# Shaping a minibinder for an Imm51 family immunity protein

The target is an Imm51 family immunity protein from Collimonas, possibly a single domain of it: MENSLETLRNQNCEMSAKIGELEPGLTTDNATFMPFILIDGHCRALVMFDHSMAFKYHVFLERSTEGWSGNGVDWTSLAEVVAAECLCALTEPVAYDSDADLFSARGCRSTLEKLAFQLQAIYRNDDAIRDLMSRVVAVRAVAPVKFDPQESTRALSYQSRRASRM

The starting design is a 69-residue minibinder: MSREELKEELKEMNKELLELLDEGKKVSSKFSERFREIVKELGPGVPEVIVAKDFFTKYRAAYIVIKSR

Predicted structure:
């Protein structure tokens, strides 16, 4: 009697109307960078939700003893390395606001699109995920405890200081 | 559960998402797990699943907007 597909489509129209009231002009692109979604309006974010992350938990869990679980915080760790390796110095940095159920990155549209393209390619290839995880670990292992200058080197403290990098 | 019962559950889940959105609340992990189970059981190419996934994506986008305000 009732067509379930028709009911689901009507519910979808109701949700679209609610979004239009909430933020007129909000756009979502859930196809170009699948599984990542680009949301653009007053807020602009590249996001991925837990159901998409879940398909890749098995890759991260190979290294669970190092604290990997495949959640949104882990995808943030990967994204930070991708941004450092694959994007030029940015005038506006990417800000992350992720948790166990959500990967979220905010920034300018061109930067988010470049990041999304790279992350999509990584998502689609388990070995790319494994390799990137190893690069995150390597970065963490050599990341200095910045000897803060502190100290103490003076290459001949001549004039040029880099202390300003604090 | 039969395929028709799973499709009926998708309709009820959409009602719950609408209520959560009206309250500005995040969906529970149990909800997300159940949704994944239904998608796996019915198949990702089934029209009802495609529409329900789009609905869920819209809910999540709306939630991100509310969270960011």

The binder's first and third helices lie against a helical stretch of the target that includes L8, Q11, N12 and M15. Helix 3 also reaches the target's hydrophobic strand residues I39, F49 and L102, while binder lysines and arginines pair with target E23, D50, D97, D99 and D101. Below, target residues are marked as such, and all others belong to the binder.

All structures and outcomes here are computed, with no assay behind them. Each round is compared with the parent sequence, the best design up to that point.

## Round 1: S32->G

S32->G is evaluated for its effect on binding, and the predicted call is neutral. S32, in helix 2, only grazes target D50, and glycine makes no lasting contact, so the serine seems to contribute little. The parent sequence stays.

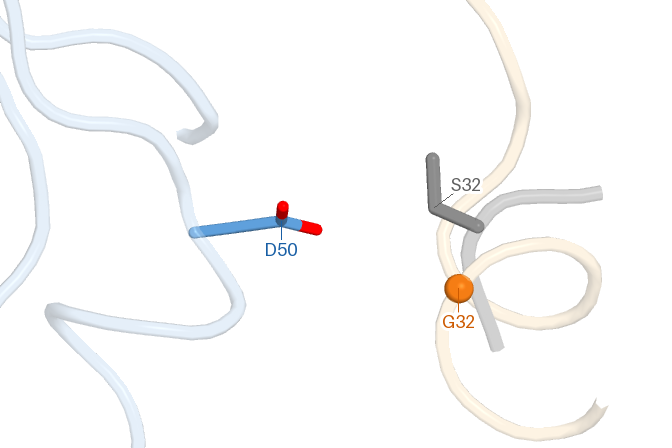
S32->G near target D50, with the old side chain in gray, the new residue in orange and the target's residues in blue. Throughout, dashed lines are the polar contacts of just the one model drawn; the description keeps to bonds found in a majority of the models.

## Round 2: L21->F

Under L21->F, the interface is predicted to become much weaker. L21, in helix 1, rests against target M15, whereas phenylalanine finds no steady partner. The binder shifts, and K11 leaves target S4, T7 and L8. The rigid ring probably does not fit where leucine does, and it is dropped.

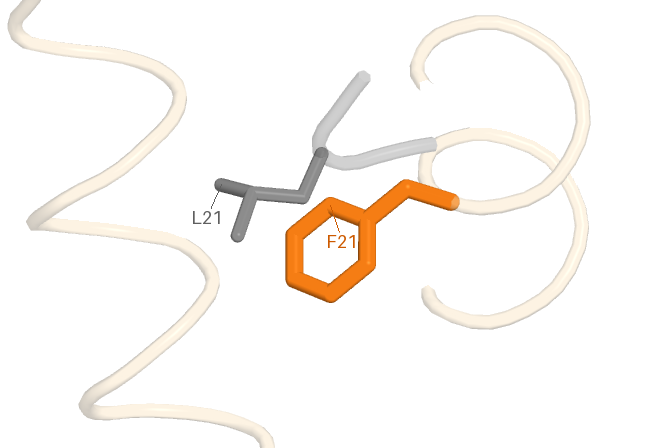
L21->F, with the old binder laid onto the new pose and no target residue near enough to draw.

## Round 3: R36->K

All told, the R36->K variant is predicted to bind about as well as the parent sequence, which is retained. In helix 2, arginine forms a salt bridge with target D50 and touches target H51. Lysine keeps only the histidine contact, suggesting that this salt bridge is dispensable here.

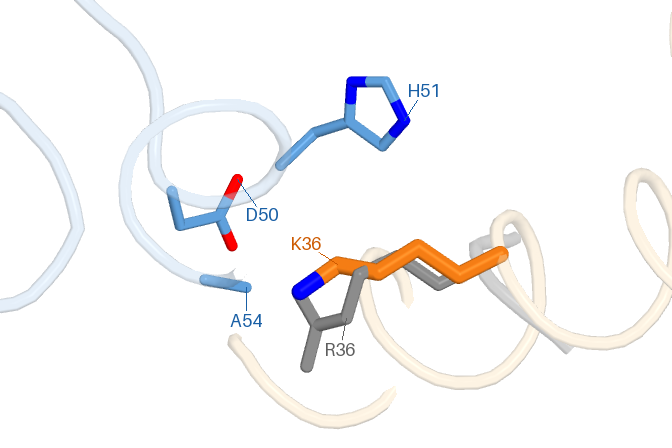
R36->K with target D50, H51 and A54.

## Round 4: Y59->I + S68->L

For Y59->I + S68->L, the computed call is strongly unfavorable. Both lie in helix 3. Position 59 loses a faint touch on target M15, while position 68 extends its reach from target C43 to target I39, A45 and R106 as well. However, the binder shifts and K11 loses its packing on the target helix. Local gains can accompany distant losses, though neither substitution can be blamed alone. Both are discarded.

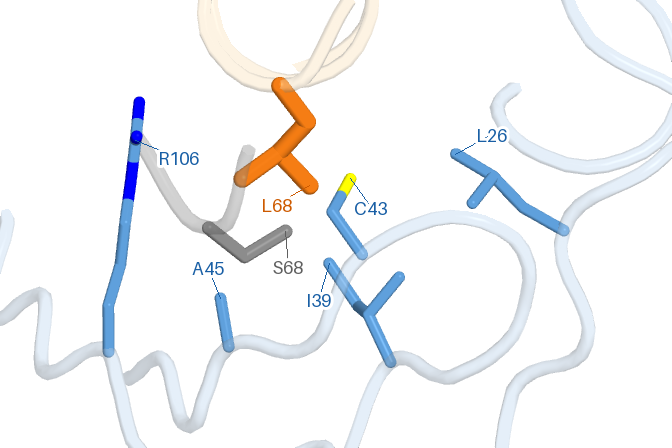
S68->L with target L26, I39, C43, A45 and R106, the old binder laid onto the new pose.

## Round 5: E48->D

With E48->D, the modelled interface becomes far weaker. E48, early in helix 3, lies against target S4, L5 and L8. Aspartate holds no steady contact, and the binder docks differently. Since the charge is unchanged, glutamate's extra methylene may help seat this particular parent sequence. E48 stays.

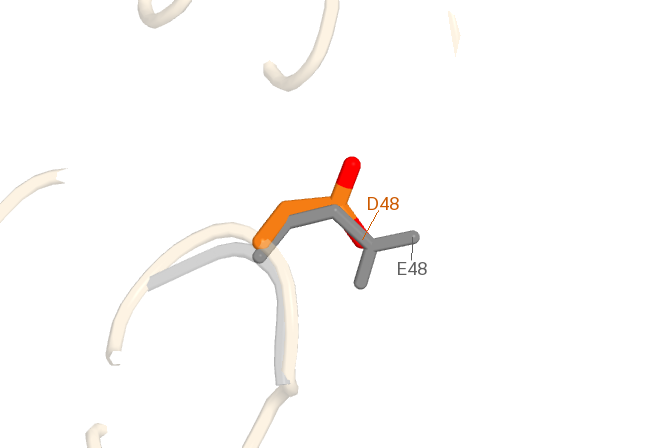
E48->D, with the old binder laid onto the new pose and no target residue within drawing range.

## Round 6: K58->N

Overall, the K58->N variant is expected to bind much as before. From helix 3, lysine hydrogen-bonds to target N12 and S16 and leans on target N12, M15 and I19. The shorter, still polar asparagine keeps only target I19. The contacts do not explain why this costs so little. K58 is retained.

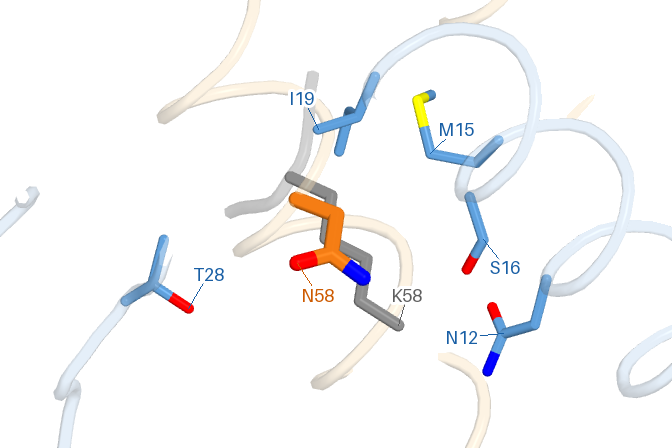
K58->N with target N12, M15, S16, I19 and T28.

## Round 7: R69->I

R69->I is assessed, and the prediction is unfavorable. The terminal arginine forms a salt bridge with target E23 and both touches target L22 and hydrogen-bonds to its backbone. Isoleucine's side chain can make neither polar link and meets target H42 instead. The pose shifts and K11 loses its packing, so R69 may help hold the binder in register. It stays.

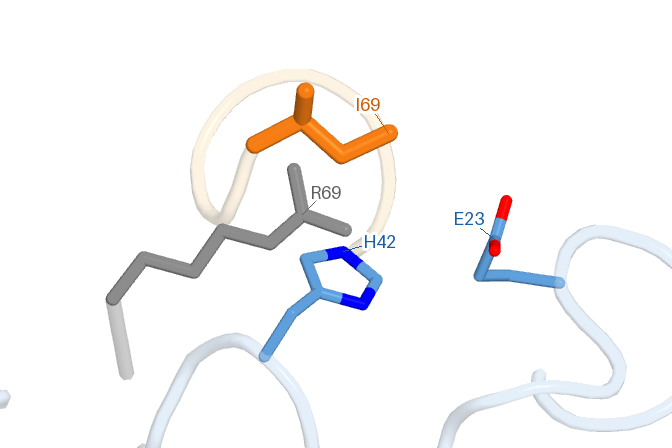
R69->I with target E23 and H42, the old binder laid onto the new pose.

## Round 8: T57->V + K58->R

Under T57->V + K58->R, the predicted interface becomes neither stronger nor weaker. In helix 3, position 57 trades target N30 for the hydrophobic target I37. Arginine at 58 preserves the hydrogen bond to target S16 and the packing with target M15 and I19, but loses target N12. Neither conservative substitution is adopted.

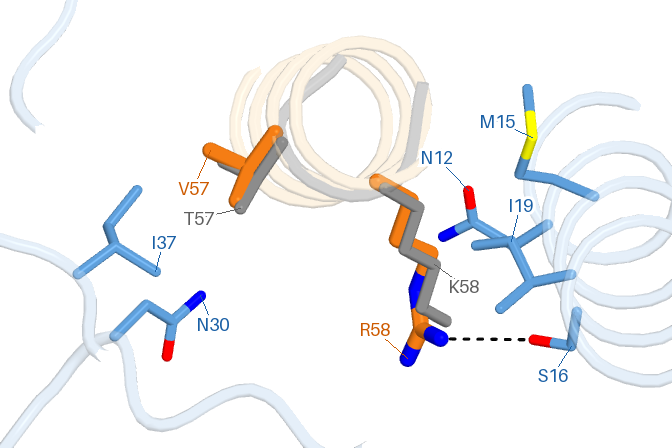
T57->V + K58->R with target N12, M15, S16, I19, N30 and I37.

## Round 9: T57->D

All told, the T57->D variant is predicted to bind more strongly. Where threonine touches target N30, aspartate settles against target I37 and F49 and hydrogen-bonds to target H51. Valine also reached target I37 in round 8 without benefit, so the carboxylate's bond to histidine is a plausible source of the gain. Elsewhere, L21 picks up target K18 and L22, while K58 loses some packing. This variant becomes the parent sequence.

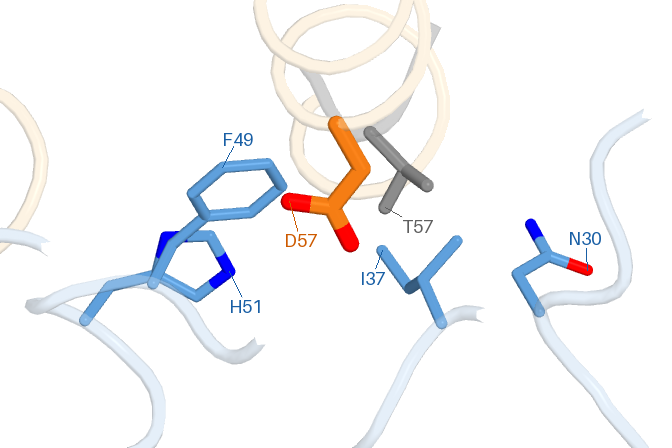
T57->D with target N30, I37, F49 and H51.

## Round 10: N14->S + S32->H

For N14->S + S32->H, the predicted effect on binding is strongly unfavorable. In helix 1, the shorter serine still touches target Q11 but loses asparagine's hydrogen bond to it. H32 turns a glancing contact with target D50 into packing and a hydrogen bond. The lost bond at 14 or the added bulk at 32 could be responsible, and neither substitution is kept.

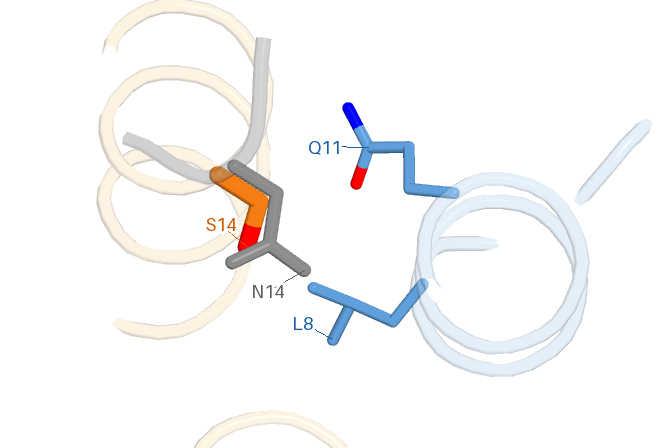
N14->S with target L8 and Q11.

## Round 11: K11->I + R69->Q

Under K11->I + R69->Q, the interface is expected to weaken. In helix 1, isoleucine reproduces lysine's packing with target S4, T7 and L8 and the backbone hydrogen bond with target Q11. Uncharged Q69 stays against target H42 but loses the salt bridge to target E23. Together with round 7, this points toward position 69, although K11->I is not tested alone. Both are dropped.

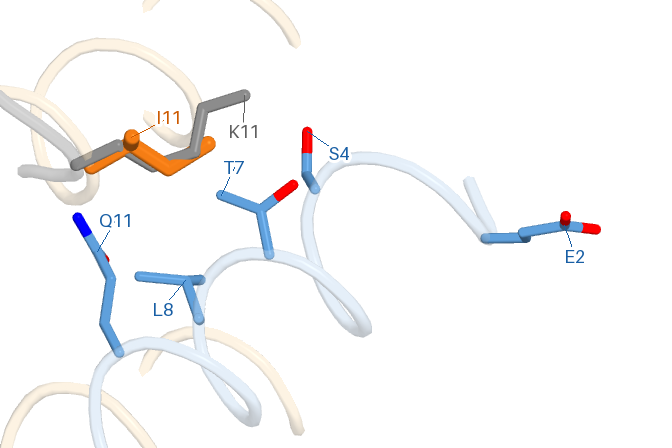
K11->I with target E2, S4, T7, L8 and Q11.

## Round 12: L18->A + D54->E

Taken together, L18->A + D54->E gives stronger predicted binding. L18, in helix 1, lies against target E14, M15 and K18, while alanine just brushes the last two. In helix 3, D54 hydrogen-bonds to target N12 and N30, while glutamate only skims target N12.

Both positions thus lose contacts, but elsewhere R36 gains a salt bridge to target D101, and I66 and R69 regain target L22. The binder may be settling more comfortably, though the credit cannot be divided. Both substitutions join T57->D in the parent sequence.

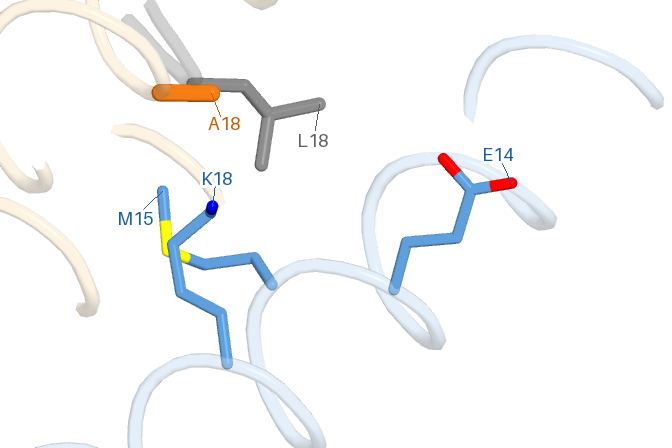
L18->A with target E14, M15 and K18.

## Round 13: K58->L

K58->L is evaluated, and the computed call is unfavorable. Leucine exchanges hydrogen bonds to target N12 and S16 for hydrophobic contact with target M15 and I19, and R36 and K67 each lose a salt bridge. Asparagine gave up the same hydrogen bonds harmlessly in round 6, so the cost may reflect leucine's nonpolar, branched shape or the changed parent sequence. K58 stays.

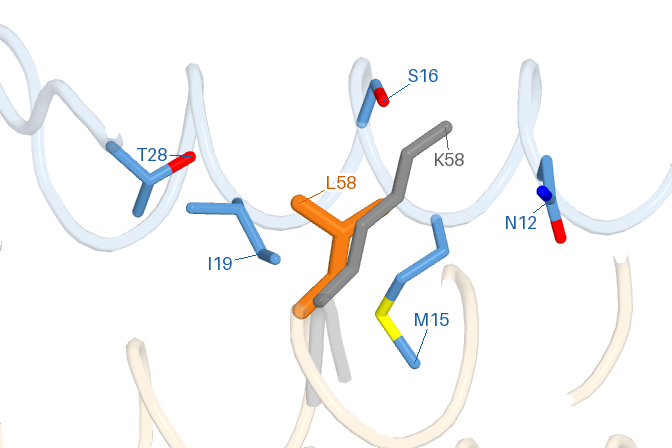
K58->L with target N12, M15, S16, I19 and T28.

## Round 14: S32->F

With S32->F, the modelled interface becomes weaker. Serine scarcely reaches target D101, while phenylalanine presses against target D50 and D101. A nonpolar ring may shield these carboxylates from water without offering a polar partner in return. The substitution is rejected.

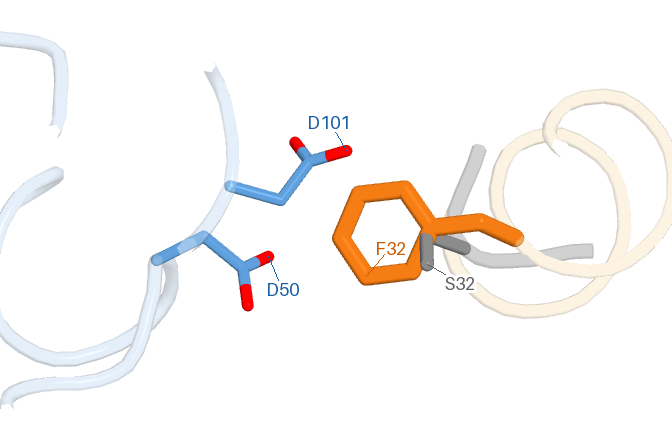
S32->F with target D50 and D101.

## Round 15: E54->Y

The E54->Y variant is predicted to bind far more weakly. E54 has only a marginal contact with target N12, yet with tyrosine the binder cannot be placed reliably. Crowding by the ring is possible, but there are no trustworthy contacts to confirm it. E54 remains.

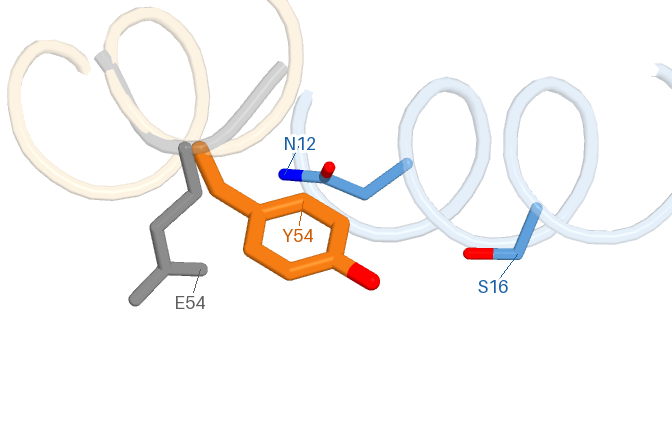
E54->Y near target N12 and S16, with the variant laid onto the earlier design's pose.

## Round 16: K11->P + N14->G

For K11->P + N14->G, the predicted call is strongly unfavorable. Proline retains the contacts with target S4, T7, L8 and Q11, while glycine loses N14's hydrogen bond and nearly all contact with target Q11. That loss echoes round 10, but proline and glycine also tend to destabilize helices, so helix 1 itself may suffer. Neither is carried forward.

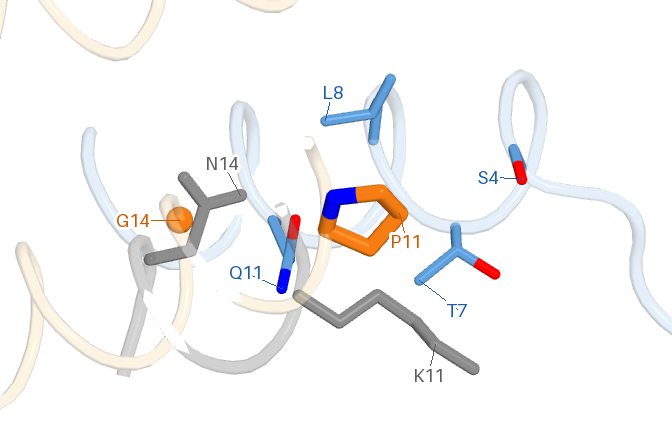
K11->P + N14->G with target S4, T7, L8 and Q11.

## Round 17: S32->F + E48->D

Under S32->F + E48->D, the computed interface becomes weaker. F32 again lies against target D101, which serine hardly reaches. Unlike in round 5, D48 keeps the packing with target L5 and L8, and it hydrogen-bonds to target S4. S32->F alone gives a similar setback, so it could account for this one, and aspartate's cost appears to depend on the surrounding sequence. Both are set aside.

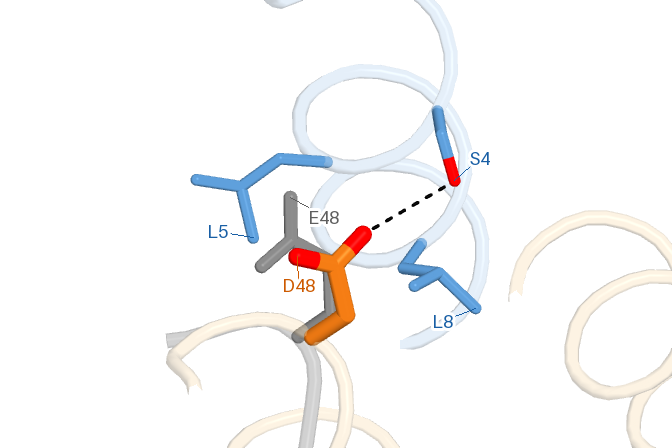
E48->D with target S4, L5 and L8.

## Round 18: K53->R + D57->Y

All told, the K53->R + D57->Y variant is predicted to bind much more weakly. Position 53, in helix 3, touches target H51 with either side chain. Tyrosine at 57 keeps target F49, adds target I37 and hydrogen-bonds to target T28, but gives up the bond to target H51. That exchange is the likelier cause, though it is not isolated. The parent sequence stands.

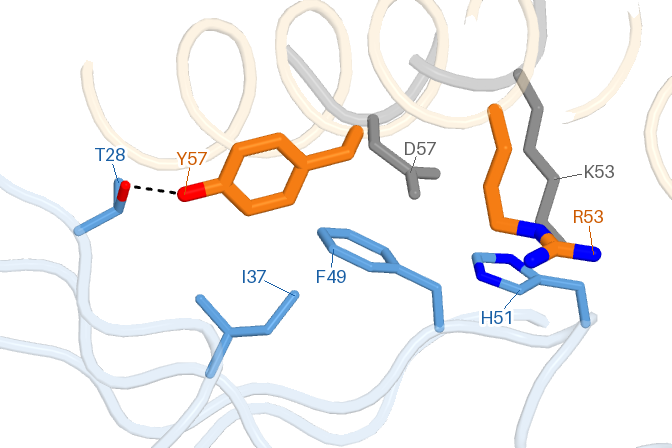
K53->R + D57->Y with target T28, I37, F49 and H51.

## Round 19: L17->Y + V65->K

L17->Y + V65->K is evaluated, and the prediction is strongly unfavorable. L17, in helix 1, only brushes target M15, whereas V65, in helix 3, nestles among target E23, L26, I39, H42 and C43. The variant has no dependable docked structure. A long, charged lysine probably suits that partly hydrophobic pocket poorly, but the tyrosine may also contribute. Neither is kept.

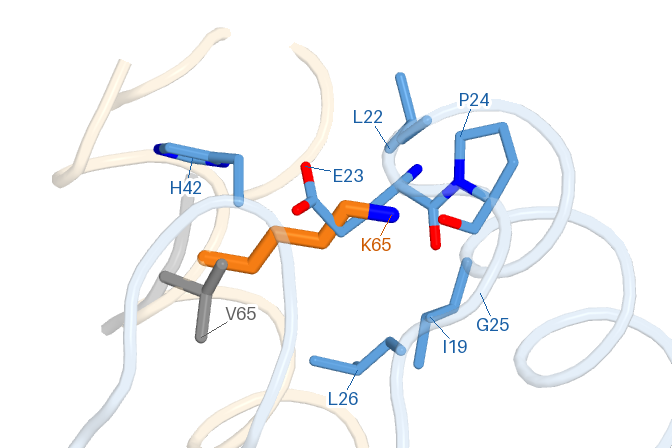
V65->K near target I19, L22, E23, L26 and H42, with the variant laid onto the earlier design's pose.

## The final design

The best design comes from round 12 and carries L18->A + D54->E + T57->D. It is predicted to bind far better than the start, with a confidently modelled interface.

Its sequence is: MSREELKEELKEMNKELAELLDEGKKVSSKFSERFREIVKELGPGVPEVIVAKEFFDKYRAAYIVIKSR

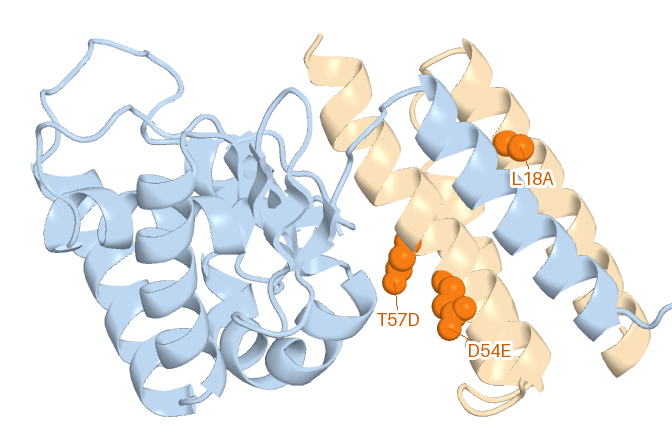
The whole final complex, with the target in pale blue, the binder in pale orange and the side chains that differ from the start as orange spheres.

## What this target wants from a binder

Helix 3 carries most of the modelled interface. E48, V51 and F55 follow the target helix, while A61, I64 and V65 supply compact hydrophobic side chains against the target's strands and nearby loops. The predictions favor aspartate at 57 beside target H51, a polar residue at 58 near target N12 and S16, and arginine at 69 for target E23. Glutamate is the safer choice at 48.

On helix 1, they favor leucine at 21 against target M15. Less certainly, since the evidence comes from paired substitutions, they favor keeping K11 and N14 beside target L8 and Q11. Alanine at 18 and glutamate at 54 are supported only as a pair.

The predictions argue against phenylalanine at 21 or 32, tyrosine at 54 and leucine at 58. More tentatively, they discourage tyrosine at 57, lysine at 65 and helix-breaking residues in helix 1. Added bulk repeatedly makes new contacts without improving predicted binding, so the favored side chains are those that match their local partners while leaving the whole binder seated.